User: What chemical problem does this site on holo-[acyl-carrier-protein] synthase from Alphaproteobacteria pose for a nanobody?

Expert: Its helices and strands mix lysines and arginines with hydrophobic patches and some acids. A binder must cover nonpolar surface without burying unpaired charges. All structures and outcomes here are computed predictions, untested by experiment.

User: Here are the sequences, numbered sequentially rather than by an antibody scheme.

Target: MVERETMIFGIGSDLFDIRRMSRILDLYGNKFTQRVFTQDEQLRSERRNNKAASYAKRFSAKEACAKALGTGFSHGITWRDFEVVSLPIGKPLMKVKGKALRLLKRLVPRKYETVVHLSMTDDYPWVQAFVIIEALSVDSS

Starting nanobody: QVQLVESGGGLVQVGGSLRLSCVVSGSVDDDYIMGWYRQAPGKRREMVADIFPDGETDYAGSVKGRFTISRDNAKKTSYLQMNNVKPEDTGVYYCRLWDSQYYWGQGTQVTVSS

This is the structural model for those sequences.
């Protein structure tokens, strides 16, 4: 077993009301979803029985990740800089892109890799997302 | 399953040039960072260069101005152009891909001789 030096770079969480997402979708439709979600996120959410819950989870995940990064959605960072993806085993993964990716790589010392951990849950009407950004040494110390 | 294969390593004279390539195979879009790292004998693996999806680059101070990282998304290939090489550039060069998970190549040896 190889031991790698590790530290927590940031933690973020977000609690969101699915009914608020339902209202947003009713009012704005694809104008909102295209601005906030990637094509793959839209395809996955549109195939679910409860579209609003699926969108709300992903929305909350992006909020949590932006909080963990420490910037929110300012300084050129947009909602589409964060993408929730499903691994083949069904585990959700946060993909960091664009300006958010650039910032993350600059804030973490070069001898570290970053791993973005994501957990999402829901118990109607609430969804919650939790993000930990972990920094791991590139090599075993 | 993402796989990375480096090539182009070998023996190069001090002051010479060498180009390394890293071909990405498997299911991956273009939204990832490609990087090159190196490890000299008895040393820790160190960052050499990163190239972002938008083409912006970042370099270690020791190689800035001498090495150039580039990418060809159509060929799923990253390149490291090594110019004016020095003895301290000797080591195993690894390409790395980050798309929320890290993937490493097997490494290719670069040896700088007098």
């Amino acid at each position: 077993m190889v031991e790698r030096e590790t530290m927590i770079f940031g933690i973020g969480s977000d609690l969101f009301d699915i009914r608020r997402m339902s209202r947003i979708l009713d009012l704005y439709g694809n104008k909102f979803t295209q601005r906030v979600f990637t094509q793959d996120e839209q395809l996955r959410s549109e195939r679910r029985n409860n579209k609003a819950a699926s969108y709300a989870k992903r929305f909350s995940a992006k909020e949590a990740c932006a909080k963990a990064l420490g910037t929110g959605f300012s300084h050129g960072i947009t909602w589409r800089d964060f993408e929730v993806v499903s691994l083949p085993i069904g585990k959700p993964l946060m993909k960091v892109k664009g300006k958010a990716l650039r910032l993350l790589k600059r804030l973490v010392p070069r001898k570290y890799e970053t791993v973005v951990h994501l957990s999402m849950t829901d118990d109607y009407p609430w969804v919650q997302a939790f993000v930990i950004i972990e920094a791991l040494s590139v090599d075993s110390s | 399953q993402v796989q990375l294969v480096e090539s182009g390593g070998g023996l190069v004279q001090v002051g010479g040039s060498l180009r390394l390539s890293c071909v990405v195979s498997g299911s991956v879009d273009d939204d990832y960072i490609m990087g090159w790292y190196r490890q000299a004998p008895g040393k820790r693996r160190e960052m050499v260069a990163d190239i972002f999806p938008d083409g912006e680059t970042d370099y270690a101070g020791s190689v800035k101005g001498r090495f150039t990282i580039s990418r060809d998304n159509a060929k799923k290939t990253s390149y490291l152009q090594m110019n004016n090489v020095k003895p301290e550039d000797t080591g195993v060069y690894y390409c790395r891909l980050w798309d929320s998970q890290y993937y490493w190549g097997q490494g290719t040896q670069v040896t700088v001789s007098s």

What does D50N+F52H+P53I+D99R do to the nanobody?

Expert: The modelled interface deteriorates, and no reliable pose emerges. Binder F52 originally lies against target R102 and K105, while D50 and D99 graze target lysines. Removing two acids and adding arginine plausibly suits this basic surface poorly.

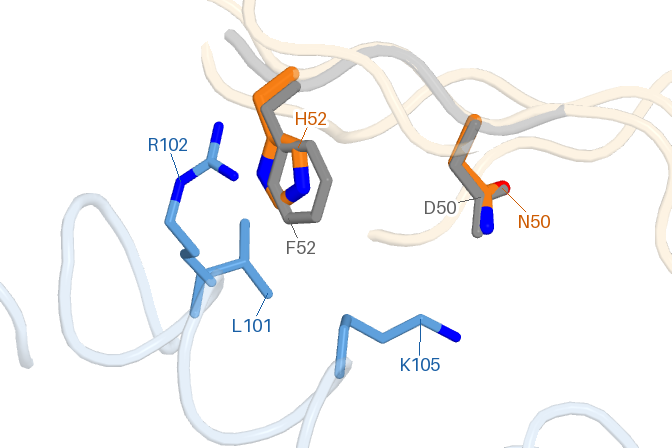
F52H and D50N near target L101, R102 and K105, with old side chains gray, new ones orange and target residues blue, as in all close-ups. Each close-up shows one of several predicted models, with close polar atoms joined by dashes; the description keeps to bonds found in a majority of the models.

User: And D29Q+D50Y+E56R+Y102W?

Expert: The predicted effect is negative, with no dependable placement. Binder E56 pairs with target R102, which arginine could repel. Tryptophan may also fit poorly where binder Y102 meets target E113 and T114.

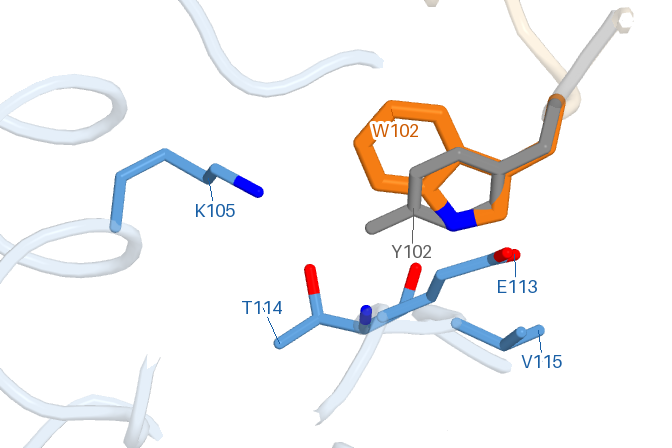
Y102W overlaid on the parent pose near target E113, T114 and V115.

User: What about D31N+S100T?

Expert: The modelled interface deteriorates, leaving the pose uncertain. Binder D31 rests against target K97, and binder S100 hydrogen-bonds to the backbone of target M94. Either the lost charge or the added branching could be responsible.

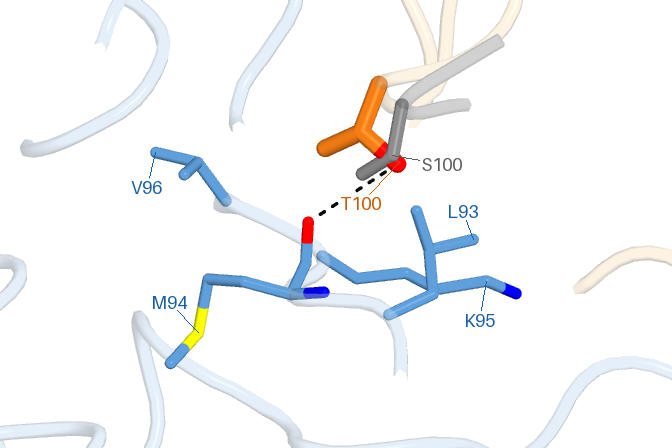
S100T beside target L93, M94, K95 and V96.

User: How does D99N+S100W fare?

Expert: The modelled interface improves, making this the parent sequence. In CDR3, W100 gives up serine's hydrogen bond but lies against target L93 and K95, while N99 brushes target L101. Binder D30 gains a salt bridge to target K95. The indole probably covers more nonpolar surface, though neither substitution is tested alone.

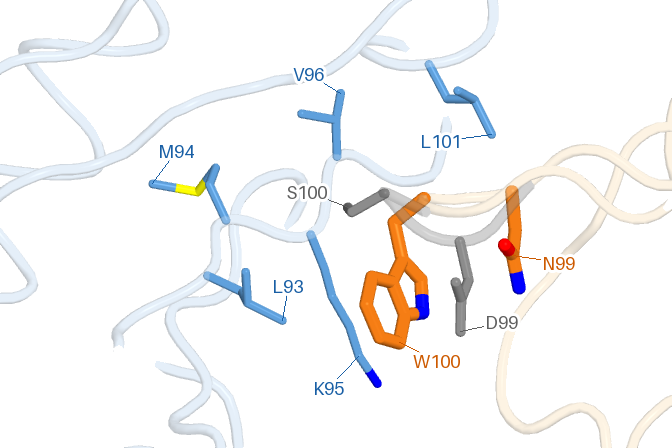
S100W and D99N near target L93, M94, K95 and L101.

User: What follows from I33T+D58M+Y102F?

Expert: The predicted effect is strongly negative, and no convincing pose remains. Binder I33, against target L101 and K105, turns polar. The acid pairing with target R110 disappears, as does the hydroxyl of binder Y102, a residue that hydrogen-bonds to target T114. Their separate costs are unknown.

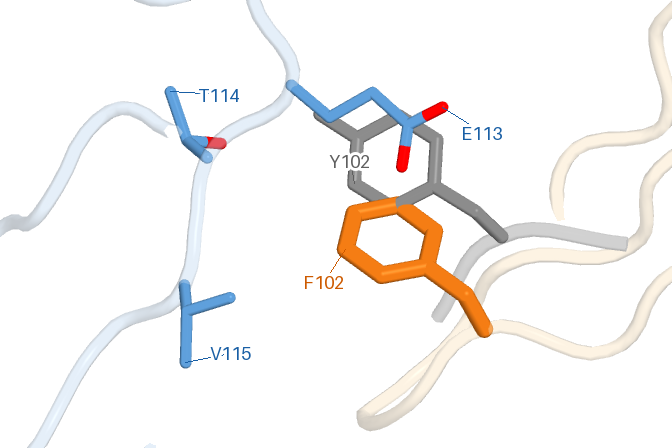
Y102F beside target E113, T114 and V115.

User: And F52L+D58F+Q101L+Y102R?

Expert: The modelled interface improves greatly, giving a new parent sequence with a shifted pose. Binder R102 forms a salt bridge with target E113 and retains the bond to the target T114 backbone. In CDR2, F58 trades a salt bridge with target R110 for contact with target K105 and R106, and L52 stays against target R102 and K105. Binder L101 finds no lasting partner, while D31 replaces D30 in pairing with target K95. Charge pairing and aromatic packing may both contribute.

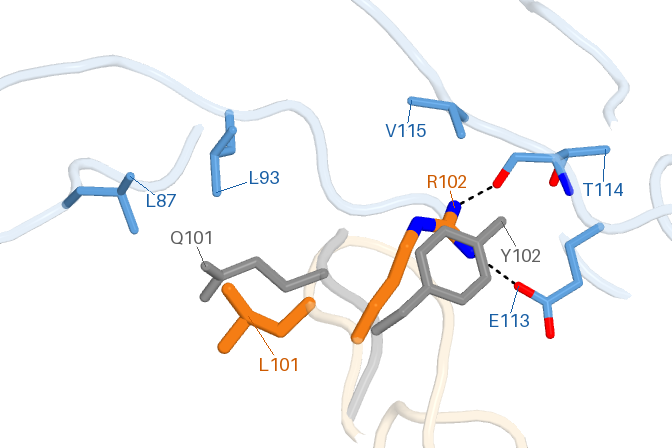
Y102R and Q101L near target L87, L93, E113 and T114, with the old binder overlaid on the new pose.

User: What does V28I+D30N+I33V do?

Expert: Its predicted effect is positive, so it becomes the parent sequence. In CDR1, positions 28 and 30 make no persistent contact before or after. Binder V33 still touches target L101, which binder L52 now reaches too. Valine may leave it room, but the contacts explain little.

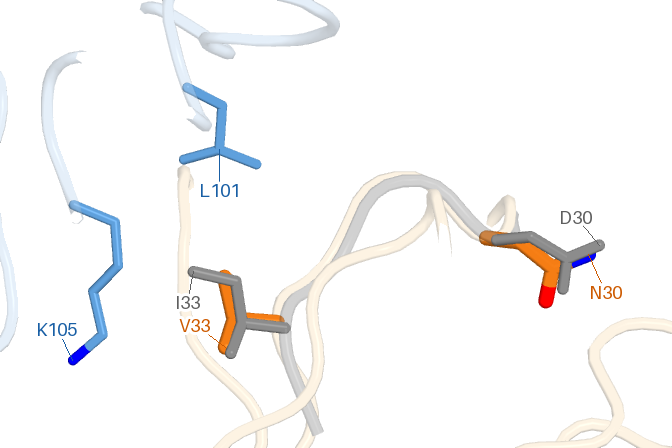
I33V and D30N with target L101 and K105.

User: How about D29E+D54N+N99D+L101F?

Expert: The modelled interface deteriorates sharply, with no trustworthy pose. In the parent sequence, D29 pairs with target K95, D54 pairs with target R102, and N99 bonds to the target V96 backbone. All three could be disturbed, and phenylalanine adds bulk near target L87 and L93.

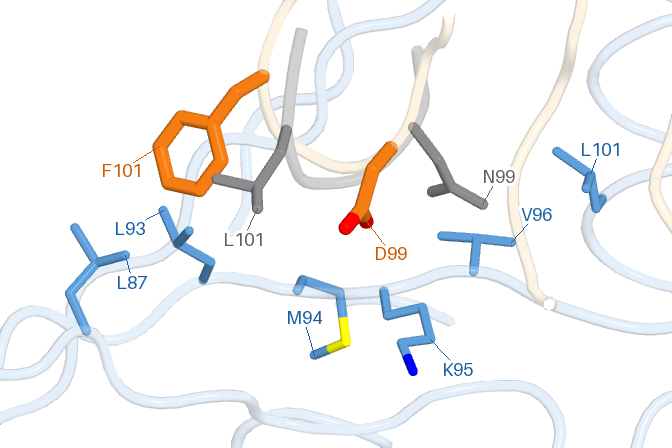
N99D and L101F overlaid on the parent pose near target L87, L93 and V96.

User: And D29G+D31E+R96K+W98L?

Expert: The predicted effect is heavily negative, and the placement is unresolved. Glycine removes an acid that pairs with target K95. The reach changes at binder D31, paired with target K95 and K97, and at binder R96, paired with target E113. Leucine probably covers less of target K105, E113 and T114 than tryptophan does.

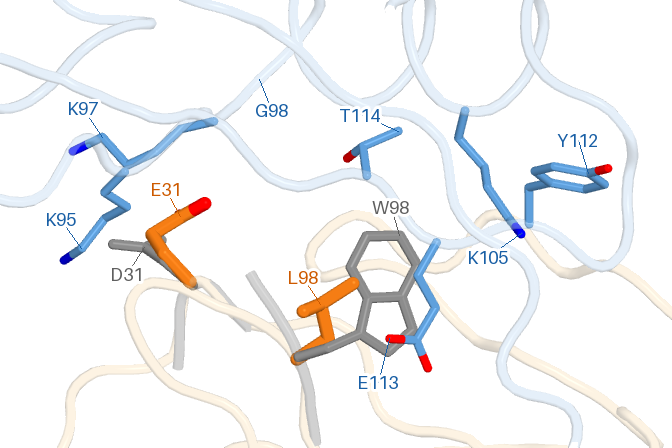
W98L and D31E overlaid on the parent pose near target K95, K97, K105 and E113.

User: What happens with D50E+L52M+F58P+R102K?

Expert: A large deterioration of the modelled interface follows, without a reliable pose. Binder D50, L52 and F58 all meet target K105, so that whole pocket is altered. Lysine at binder 102 keeps the charge but may not reproduce arginine's bonds to target E113 and T114.

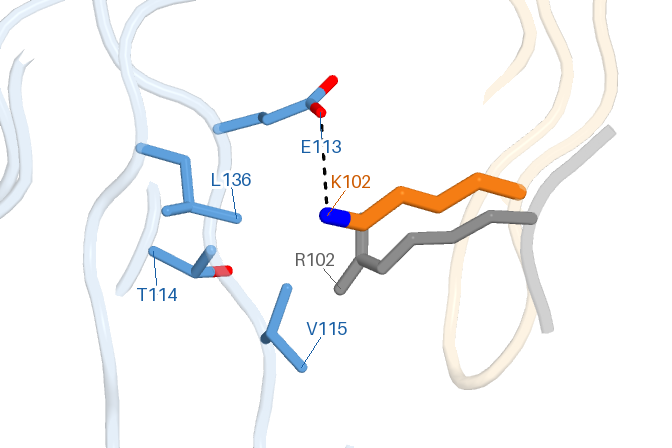
R102K beside target E113, T114 and V115.

User: What of D50I+Y59N?

Expert: The predicted effect is markedly negative, and the binder has no settled position. Isoleucine cannot replace the salt bridge from binder D50 to target K105. Binder Y59 bonds to target R110 through its backbone, so the lost acid is the more evident suspect.

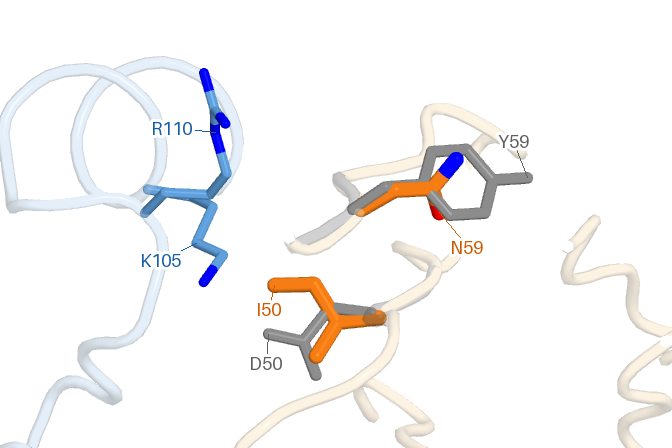
D50I and Y59N overlaid on the parent pose near target K105 and R110.

User: And D50E+F58L+R96L+W100N?

Expert: The modelled interface deteriorates substantially. Binder E50 keeps the bridge to target K105, but L96 loses the one to target E113, and L58 leaves target K105 and R106 for R110. Binder N100 bonds to the backbones of target M94 and V116 while giving up target V85 and K95. The new hydrogen bonds apparently cannot offset the losses.

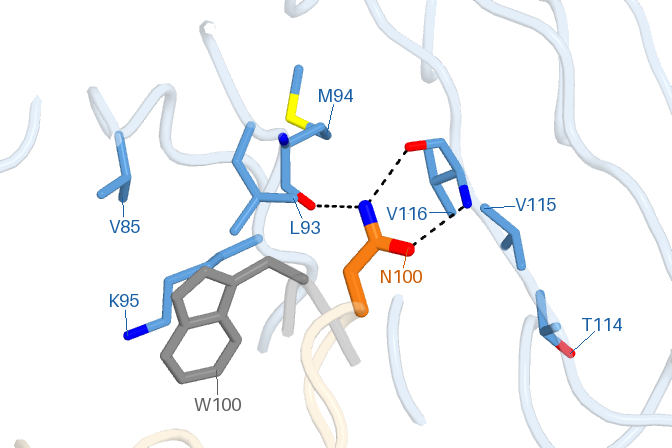
W100N near target V85, L93, M94, K95 and V116.

User: How does D29E+D54S compare?

Expert: Its predicted effect is strongly negative, with the pose in doubt. Serine cannot form the salt bridge that binder D54 makes with target R102, and glutamate may be too long for the pairing with target K95.

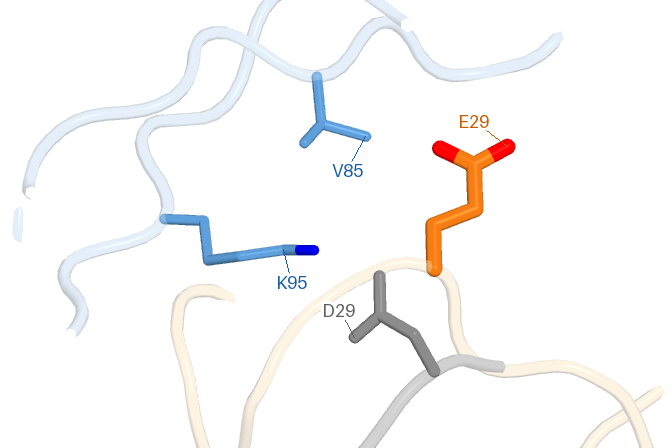
D29E overlaid on the parent pose near target V85 and K95.

User: What about F58I+Y59R?

Expert: The modelled interface deteriorates. Binder I58 touches target K105 and R110 but loses R106, while binder R59 keeps the backbone bond to target R110. Elsewhere, binder R44 loses its bridge to target D139, and binder W100 leaves target L93. A flat ring may suit the long basic side chains better.

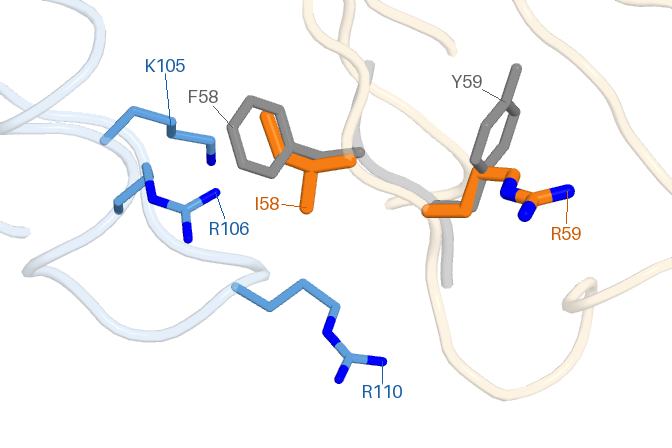
F58I and Y59R near target K105, R106 and R110.

User: And N99V+R102L?

Expert: The predicted effect is severely negative, and no credible pose appears. Neither hydrophobic side chain can reproduce the polar links of binder N99 to the target V96 backbone, or of binder R102 to target E113 and T114.

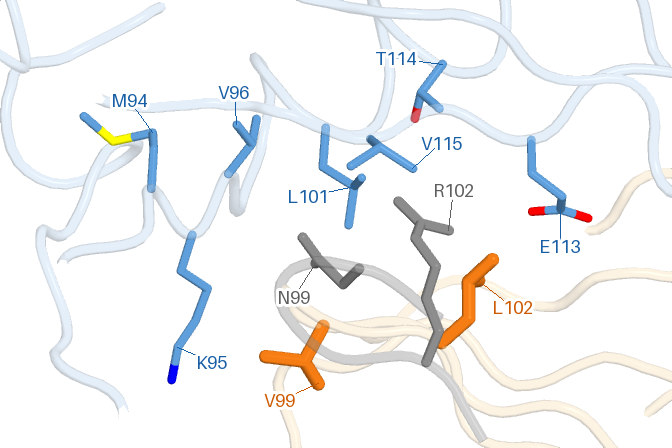
N99V and R102L near target V96, E113 and T114.

User: What does D31E+N99Q do?

Expert: The modelled interface deteriorates. Binder Q99 preserves the bond to target V96. Binder E31 still touches target K95 and K97 but loses both salt bridges, and binder W100 leaves target L93. The longer acid probably misplaces its charge.

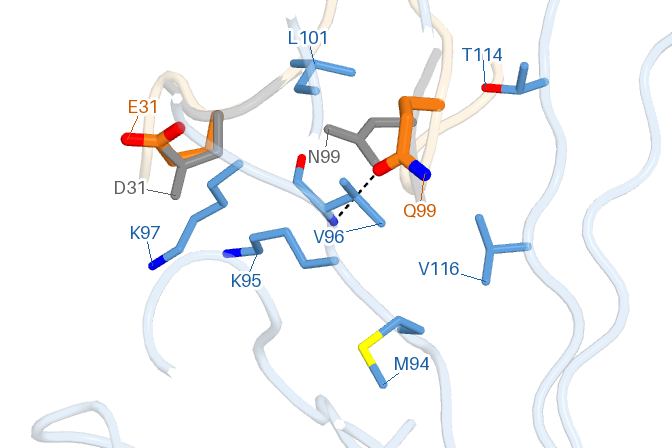
N99Q and D31E near target K95, V96 and K97.

User: And D31E+R96Q+L101I?

Expert: Here the predicted effect is deeply negative, with no dependable pose. The acid facing target K95 and K97 lengthens again, and glutamine removes a charge paired with target E113. Binder L101 only skims target L87 and L93, making it a less obvious cause.

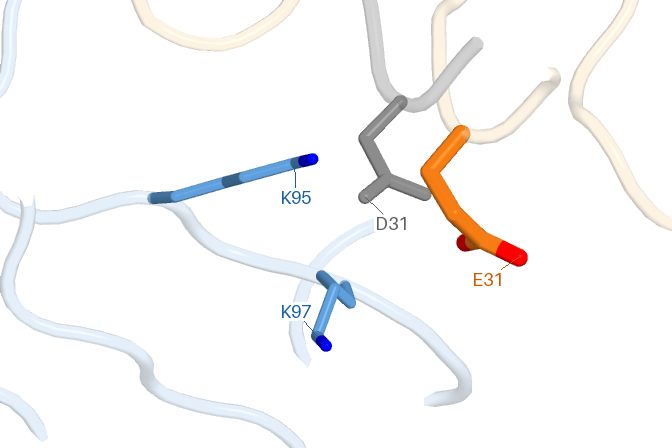
D31E beside target K95 and K97.

User: Which design comes out ahead?

Expert: The parent sequence from step seven, carrying V28I+D30N+I33V+F52L+D58F+D99N+S100W+Q101L+Y102R. Its interface is confidently modelled and greatly improved over the start.

Sequence: QVQLVESGGGLVQVGGSLRLSCVVSGSIDNDYVMGWYRQAPGKRREMVADILPDGETFYAGSVKGRFTISRDNAKKTSYLQMNNVKPEDTGVYYCRLWNWLRYWGQGTQVTVSS

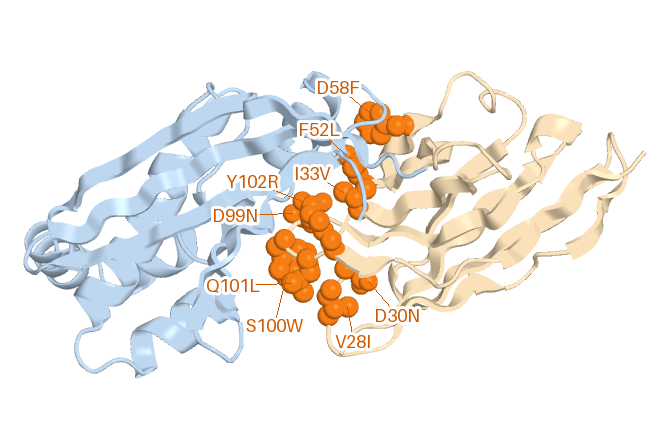
The final complex, with the target pale blue, the binder pale orange and changed side chains as orange spheres.

User: What does this target want from a binder?

Expert: The predictions favor short acids at binder 29 and 31 for target K95 and K97, and acids at binder 50, 54 and 56 for target K105, R102 and R106. Target E113 is best met by arginines at binder 96 and 102, and the target V96 backbone by a polar amide at binder 99.

For packing, they favor binder V33 and L52 against target L101, binder F58 and W98 around target K105, and binder W100 over target V85, L93 and K95. Binder framework residues 37, 39, 44, 45, 47 and 104 extend the interface.

They disfavor neutralizing the paired charges, lengthening binder D29 or D31, and replacing those aromatic rings with smaller side chains. Because every step combines substitutions, each individual preference remains an inference.